Designing a nanobody against a Novosphingobium zinc-binding domain

A tyrosine on a loop, with hydrophobic strands and arginine-bearing helices nearby, marks the site on our target, a zinc-binding domain-containing protein from Novosphingobium. All structures and binding effects here are a computer model's plausible guesses, and none is a measurement.

Target: MARCADGLKIANSIFEAAAWSYSIRLTCKCGHTAVFDPHALWWLFERRGWNGSFVQAKRRFYCSECKKQRSWRFTAITLETCSDPPTISLPMPDEPVWKRAINRFRG

Starting nanobody: QVQLVESGGGLVQSGDSLRLSCTASGRSIKDYGMGWYRQAPGKRRELVADISTRGRTNYADSVKGRFTISRDNTKDTVYLQMNSLKPEDTAVYYCNALLDWVRLDYWGKGTQVTVSS

Folding the sequences together gives this model.
Amino acid sequence: MARCADGLKIANSIFEAAAWSYSIRLTCKCGHTAVFDPHALWWLFERRGWNGSFVQAKRRFYCSECKKQRSWRFTAITLETCSDPPTISLPMPDEPVWKRAINRFRG
Amino acid sequence: QVQLVESGGGLVQSGDSLRLSCTASGRSIKDYGMGWYRQAPGKRRELVADISTRGRTNYADSVKGRFTISRDNTKDTVYLQMNSLKPEDTAVYYCNALLDWVRLDYWGKGTQVTVSS
Repeated sequence: MARCADGLKIANSIFEAAAWSYSIRLTCKCGHTAVFDPHALWWLFERRGWNGSFVQAKRRFYCSECKKQRSWRFTAITLETCSDPPTISLPMPDEPVWKRAINRFRG
Repeated sequence: QVQLVESGGGLVQSGDSLRLSCTASGRSIKDYGMGWYRQAPGKRRELVADISTRGRTNYADSVKGRFTISRDNTKDTVYLQMNSLKPEDTAVYYCNALLDWVRLDYWGKGTQVTVSS
């Protein structure tokens, strides 16, 4: 069963955000921000073999304004779900790839 | 996918200028940090210049004051203006595109620049 708060499903990972069609906002301490399509971000992490939990995923990003790569200091970059449209593009997964992933989640 | 095609290389004399171009296809470069790298025979590839999505530039010490990187997002093209060329600038020059926020990058095939004395 999905975790919920106030009638909304709570996503703790990129995959869950994609499953429930929540966008993902990245915010750097310096104020730089972007919104990602969750399926595209999931596909990037899948191709890289990276852990997509929000706790672990934030370690994989860098902020070009701060010249930091892969922010391993947790206060530099945060991830949260949002309803805003994406502001930055990544390659999307092909539909069969995504369908296999979501089917495994439901089953 | 982003494909990058460099052009503008060639054989020139010491003191001459060249302008390299790198045109992207597949996606807009507006979200990519763009860079020029070079590799001379027997040496490792080195950063020459880069330019962020917001236009902030950075240069290797060996080219400061002589080279200028710029970008035109409406043409999906990044440029390297190379002035006062020296024989030690001889190399294959590669274009690189690095997506803002993530370490997803693409490389061109390179263009040869040869500077004779």

Numbering is sequential along each chain, with no antibody scheme. Target residues are labelled as such, and all others are the binder's. The nanobody meets the site mainly through its third binding loop, CDR3, with CDR1 and CDR2 alongside. Each mutant is made from, and compared with, the best design so far, the incumbent.

What does aspartate in place of Leu104 do in CDR3?

Prediction: The mutant is expected to bind more tightly and becomes the incumbent. Leucine rests on target Pro91, whereas aspartate forms a salt bridge with target Arg48 and lies against target Trp50. A negative charge probably suits this basic patch.

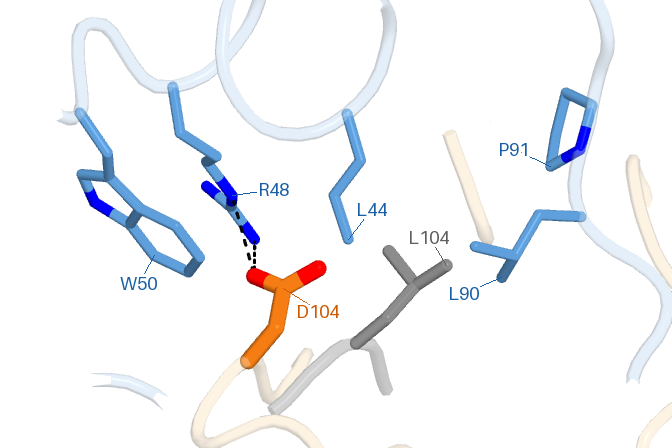
Aspartate (orange) in place of Leu104 (gray), with target Arg48, Trp50 and Pro91 (blue). Only one of the repeated predictions is pictured each time, with dashes for its possible hydrogen bonds; the text goes by what most predictions agree on, which may be fewer bonds.

What about threonine in place of Val102 with glutamate in place of Asp104, both in CDR3?

Prediction: This is a far poorer predicted binder, with no reliable placement. Valine sits among target Phe36, Leu44, Trp50 and Phe61, where a hydroxyl may be unwelcome, but the longer acid could also upset the pairing with target Arg48.

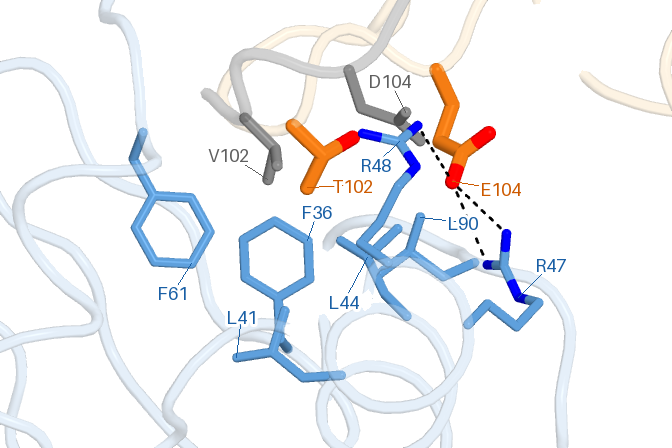
Threonine in place of Val102 and glutamate in place of Asp104, with target Phe36, Arg48 and Phe61.

How does CDR3 take tyrosine in place of Leu99 and asparagine in place of Arg103?

Prediction: The calculation strongly disfavors the pair and cannot settle on a complex. Leu99 touches target Leu90, and Arg103 lies along target Arg60 and Tyr62. Added bulk at the first position or lost reach at the second could be responsible.

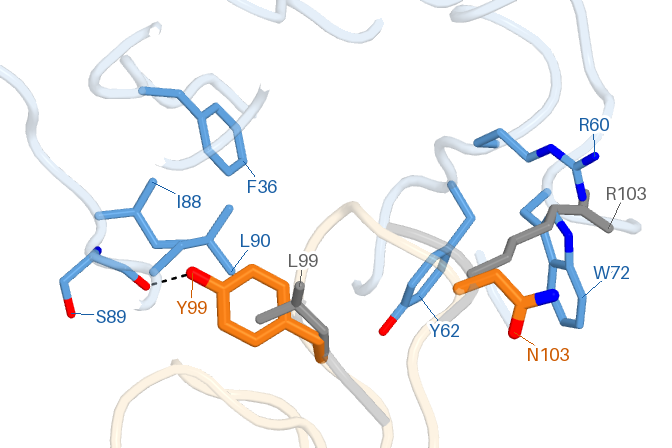
Tyrosine in place of Leu99 and asparagine in place of Arg103, with target Arg60, Tyr62 and Leu90.

What follows from phenylalanine in place of Tyr106, at the end of CDR3?

Prediction: Expected binding is about the same, and the incumbent stays. Tyrosine only grazes target Arg48, so its hydroxyl seems to add little at this stage. Phenylalanine makes no lasting contact.

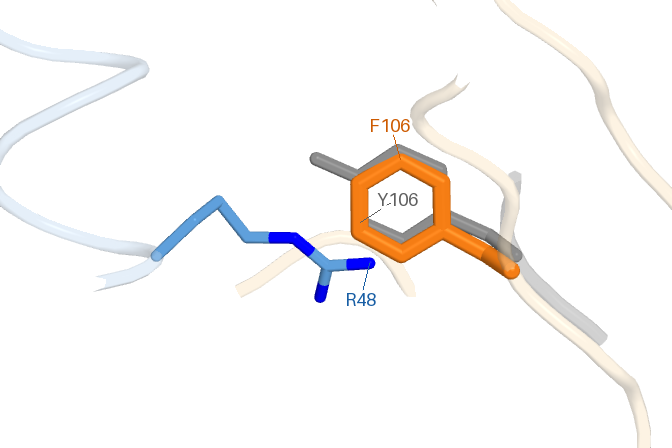
Phenylalanine in place of Tyr106, with target Arg48.

How does leucine in place of Val102 fare?

Prediction: The mutant is predicted to bind more weakly. Leucine keeps target Leu44 and Phe61 but trades target Phe36 and Trp50 for target Phe45 and Arg60. Both side chains are hydrophobic, so the pocket apparently discriminates by size or shape.

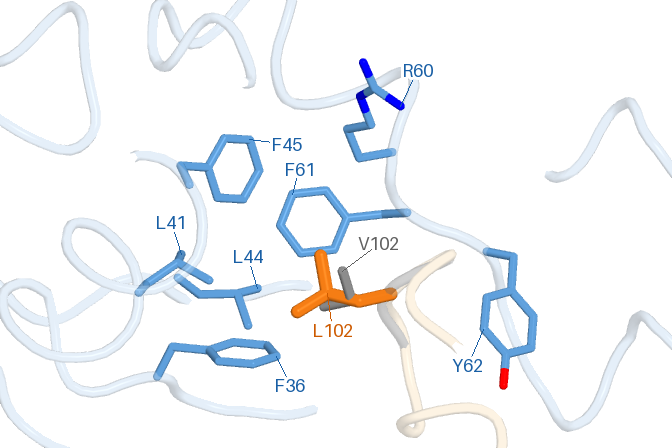
Leucine in place of Val102, with target Phe36, Leu44, Phe45 and Phe61.

What about leucine in place of Lys30, in CDR1, with tyrosine in place of Val102?

Prediction: A much weaker binder is expected, and its position is uncertain. Lys30 merely brushes target Ser89, so a ring crowding the valine pocket is the likelier cause, though the substitutions are not tested separately.

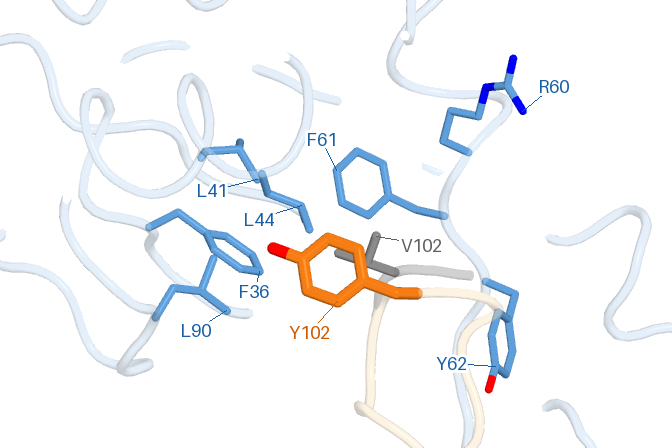
Tyrosine in place of Val102, with target Phe36, Leu44 and Phe61.

What does histidine in place of Trp101 do in the middle of CDR3?

Prediction: It makes a far poorer predicted binder. Tryptophan spreads across the target's strands, including Leu26, His32, Phe36 and Ile77. Histidine keeps the backbone hydrogen bond to target Tyr62 but rests only on target Ala34 and Ile88. The smaller, more polar ring probably leaves this surface poorly covered.

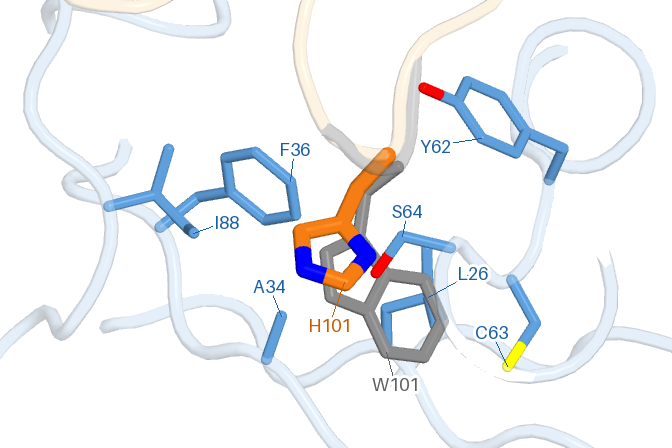
Histidine in place of Trp101, with target Leu26, Ala34, Phe36 and Tyr62.

How does lysine in place of Arg103 fare?

Prediction: The calculation favors it, and it is carried forward. Lysine retains the backbone pairing with target Arg60 and still lies along target Arg60 and Tyr62. It adds contact with target Phe61 and a hydrogen bond to the backbone of target Arg59. With charge unchanged, the slimmer tip may simply fit better.

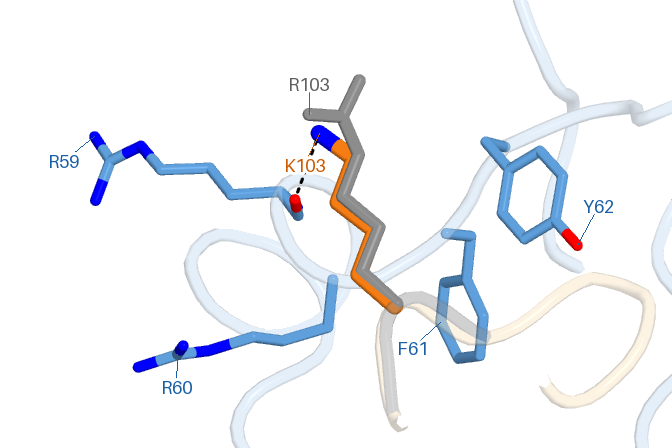
Lysine in place of Arg103, with target Arg59, Arg60, Phe61 and Tyr62.

What follows from alanine in place of Trp101 and lysine in place of Val102?

Prediction: Binding is expected to be far weaker, and no dependable complex emerges. Alanine removes the ring covering the target's strands, while lysine brings charge to a hydrophobic pocket. Either might suffice.

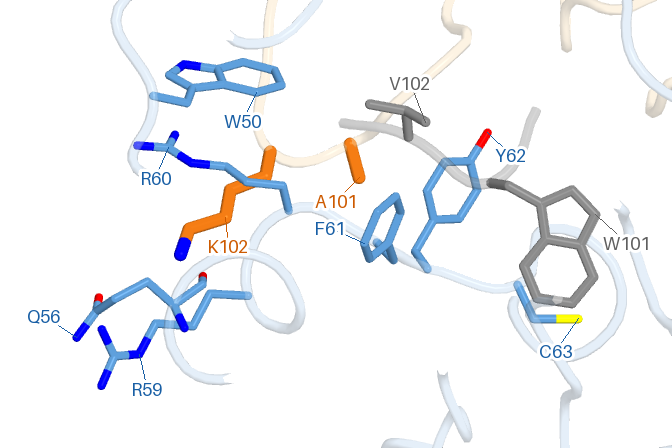
Alanine in place of Trp101 and lysine in place of Val102, overlaid on the incumbent's pose, with target Trp50, Phe61 and Tyr62.

What about histidine in place of Trp101 together with tyrosine in place of Lys103?

Prediction: This mutant is heavily disfavored by the calculation. Histidine again gives up most of the strand contacts. Tyrosine lies on the same target residues as lysine but lacks the hydrogen bond to target Arg59. Histidine's earlier result suggests it could explain much of the decline.

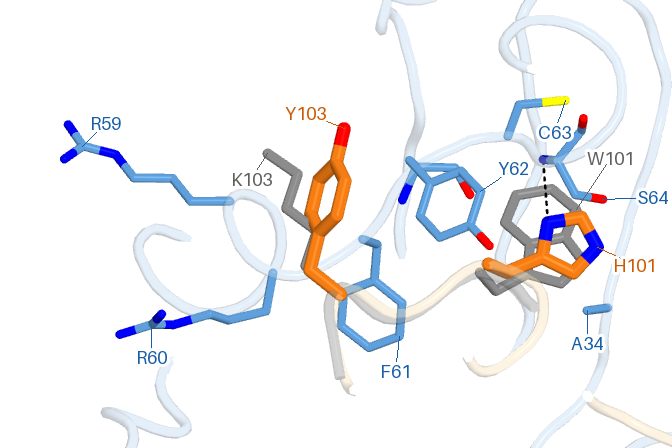
Histidine in place of Trp101 and tyrosine in place of Lys103, with target Ala34, Arg59 and Tyr62.

How does phenylalanine in place of Ser52, in CDR2, combine with aspartate in place of Leu99?

Prediction: The result is a much poorer predicted binder that cannot be placed with confidence. Ser52 has no regular target partner, while Leu99 meets target Leu90. Charge at that nonpolar contact is a plausible cause, though the new ring may contribute.

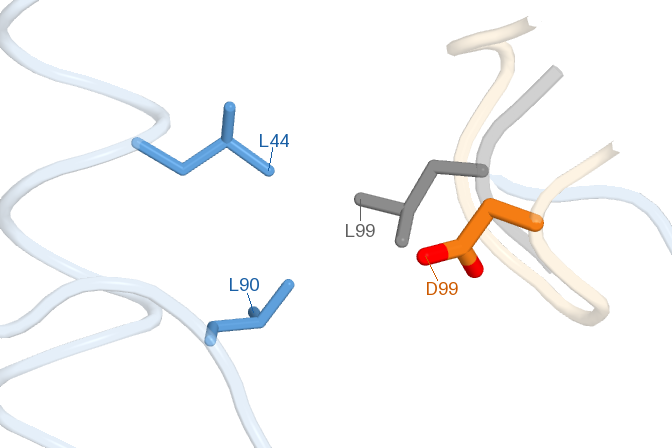
Aspartate in place of Leu99, with target Leu44 and Leu90.

What do arginine in place of Lys103 and aspartate in place of Tyr106 do?

Prediction: The mutant is predicted to bind far more weakly. Tyr106 by now hydrogen-bonds to target Arg48, whereas aspartate bonds to target Trp50, and arginine loses lysine's contact with target Phe61. The nanobody shifts, taking Leu98 off target Tyr62. Arginine alone made a smaller difference earlier, so losing the tyrosine probably matters too.

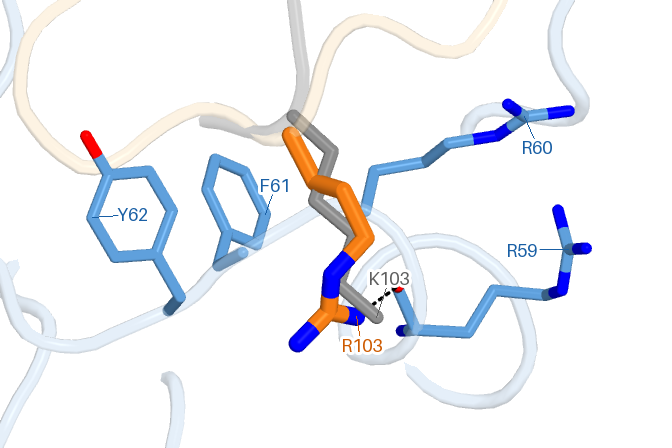
Arginine in place of Lys103, with target Arg59, Arg60, Phe61 and Tyr62.

How does CDR3 take asparagine in place of Leu98 and serine in place of Asp100?

Prediction: A weaker binder is expected. Leucine's packing against target Tyr62 and aspartate's hydrogen bond to target Ser64 both dwindle to glancing contacts. Either loss could account for the result.

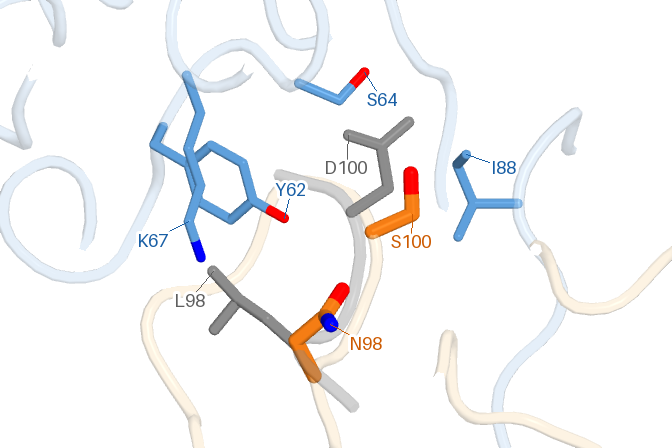
Asparagine in place of Leu98 and serine in place of Asp100, with target Tyr62 and Ser64.

What about glycine in place of Asp100 with leucine in place of Trp101?

Prediction: The calculation strongly disfavors this mutant and yields no trustworthy arrangement. Glycine has no side chain to bond with target Ser64 and may loosen the loop, while leucine lacks tryptophan's broad, flat face.

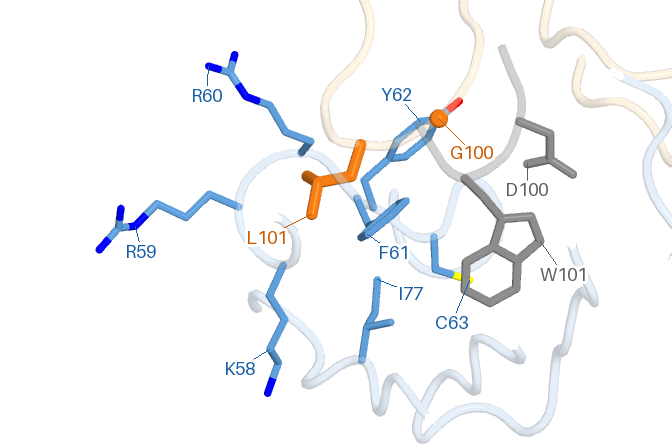
Glycine in place of Asp100 and leucine in place of Trp101, overlaid on the incumbent's pose, with target Phe61, Tyr62 and Ile77.

How does CDR1 take glutamate in place of Arg27 and asparagine in place of Asp31?

Prediction: The mutant is a better predicted binder and becomes the incumbent. Glutamate still touches target Pro91 but drops arginine's contacts with target Ser89 and Leu90. Asparagine, like aspartate, meets target Ile88 and the backbone of target Ser89. These contacts do not explain the gain, though less repulsion from the target's arginines might.

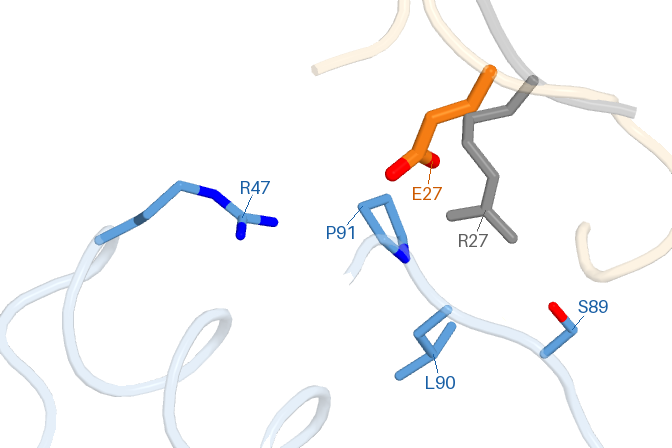
Glutamate in place of Arg27, with target Arg47, Ser89 and Pro91.

What does leucine in place of Val102 do in this new incumbent?

Prediction: Binding is again expected to weaken. Leucine picks up target Phe36, Phe45 and Arg60 but, as before, loses target Trp50. Touching more residues need not mean fitting better.

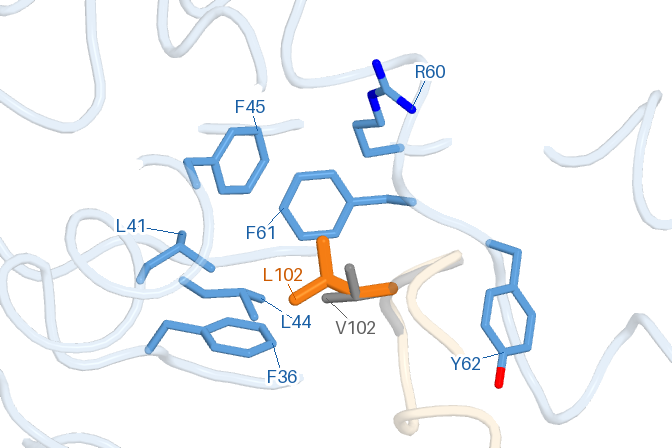
Leucine in place of Val102, with target Phe36, Phe45 and Arg60.

How does glutamate in place of Leu98 fare?

Prediction: It is a far poorer predicted binder. Leucine lies against target Tyr62, Lys67 and Trp72. Glutamate keeps the tyrosine contact and forms a salt bridge with the lysine, but leaves the tryptophan. The ion pair presumably cannot repay the lost hydrophobic packing and the cost of partly burying a charge.

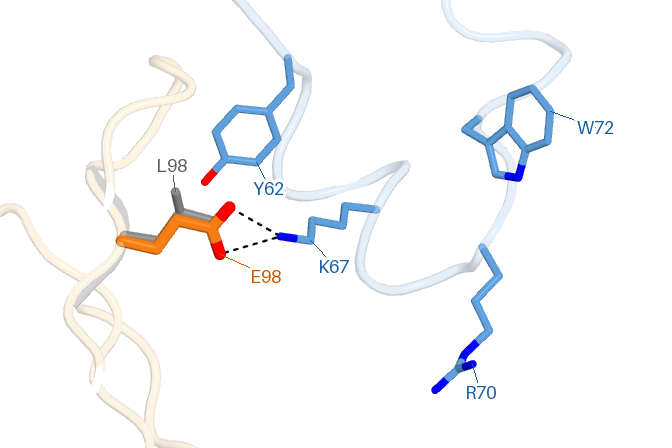
Glutamate in place of Leu98, with target Tyr62, Lys67 and Trp72.

What about serine in place of Thr53 and glycine in place of Arg54, in CDR2?

Prediction: The mutant is expected to be a stronger binder, and both substitutions are kept. Thr53 has no lasting target contact, Arg54 by now only skims target His32 and Glu65, and neither replacement engages the target. Elsewhere, CDR1 exchanges its contacts with target Ile88, Ser89 and Pro91 for salt bridges from Glu27 to target Arg47 and Arg48, plus a hydrogen bond from Tyr32 to target Arg48. The benefit may be indirect, through reduced positive charge or a more flexible loop.

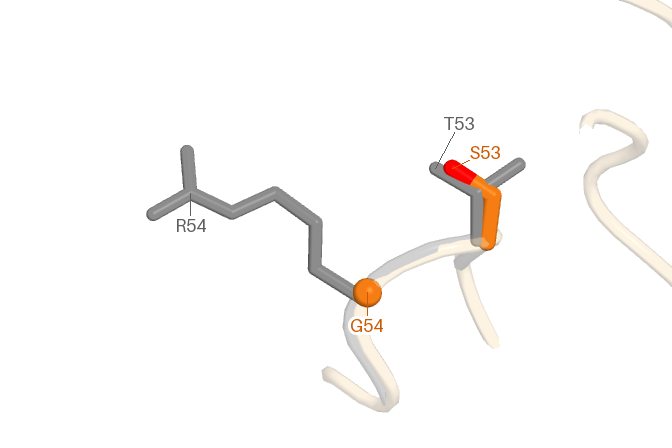
Serine in place of Thr53 and glycine in place of Arg54, with the previous binder overlaid on the new pose and no target residue near enough to draw.

This mutant is the best design overall, predicted to bind far more tightly than the start, with a confidently modelled interface. Its new residues are Glu27, Asn31, Ser53, Gly54, Lys103 and Asp104.

Final nanobody: QVQLVESGGGLVQSGDSLRLSCTASGESIKNYGMGWYRQAPGKRRELVADISSGGRTNYADSVKGRFTISRDNTKDTVYLQMNSLKPEDTAVYYCNALLDWVKDDYWGKGTQVTVSS

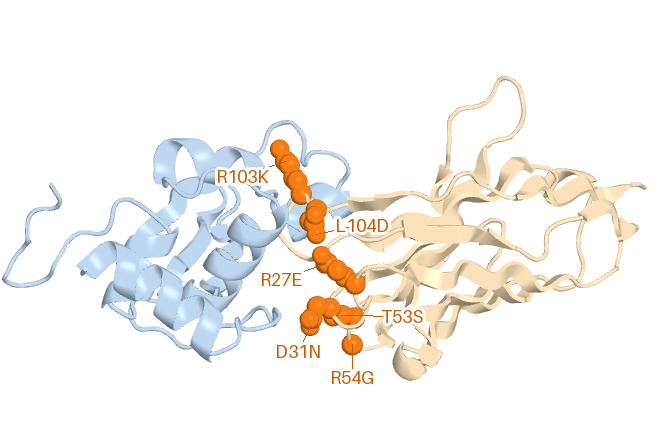
The final complex, with the target pale blue, the binder pale orange and the changed side chains as orange spheres.

What does this target want from a binder?

The predictions favor an interface carried by CDR3, with its backbone paired to target Arg60 and Tyr62. They favor a broad aromatic at 101 to cover the target's strands, and a compact hydrophobic valine at 102. Around that core they prefer leucine at 98, lysine at 103 and aspartate at 104, facing target Arg48. Evidence from paired substitutions also supports keeping Leu99, Asp100 and an aromatic at 106, along with an acid at 27 and small residues at 53 and 54.

The calculation disfavors shrinking Trp101, enlarging Val102 and putting an acid at 98, even one that gains a salt bridge. Polar or charged residues at 99 and 102 also look risky, though they appear only alongside other substitutions.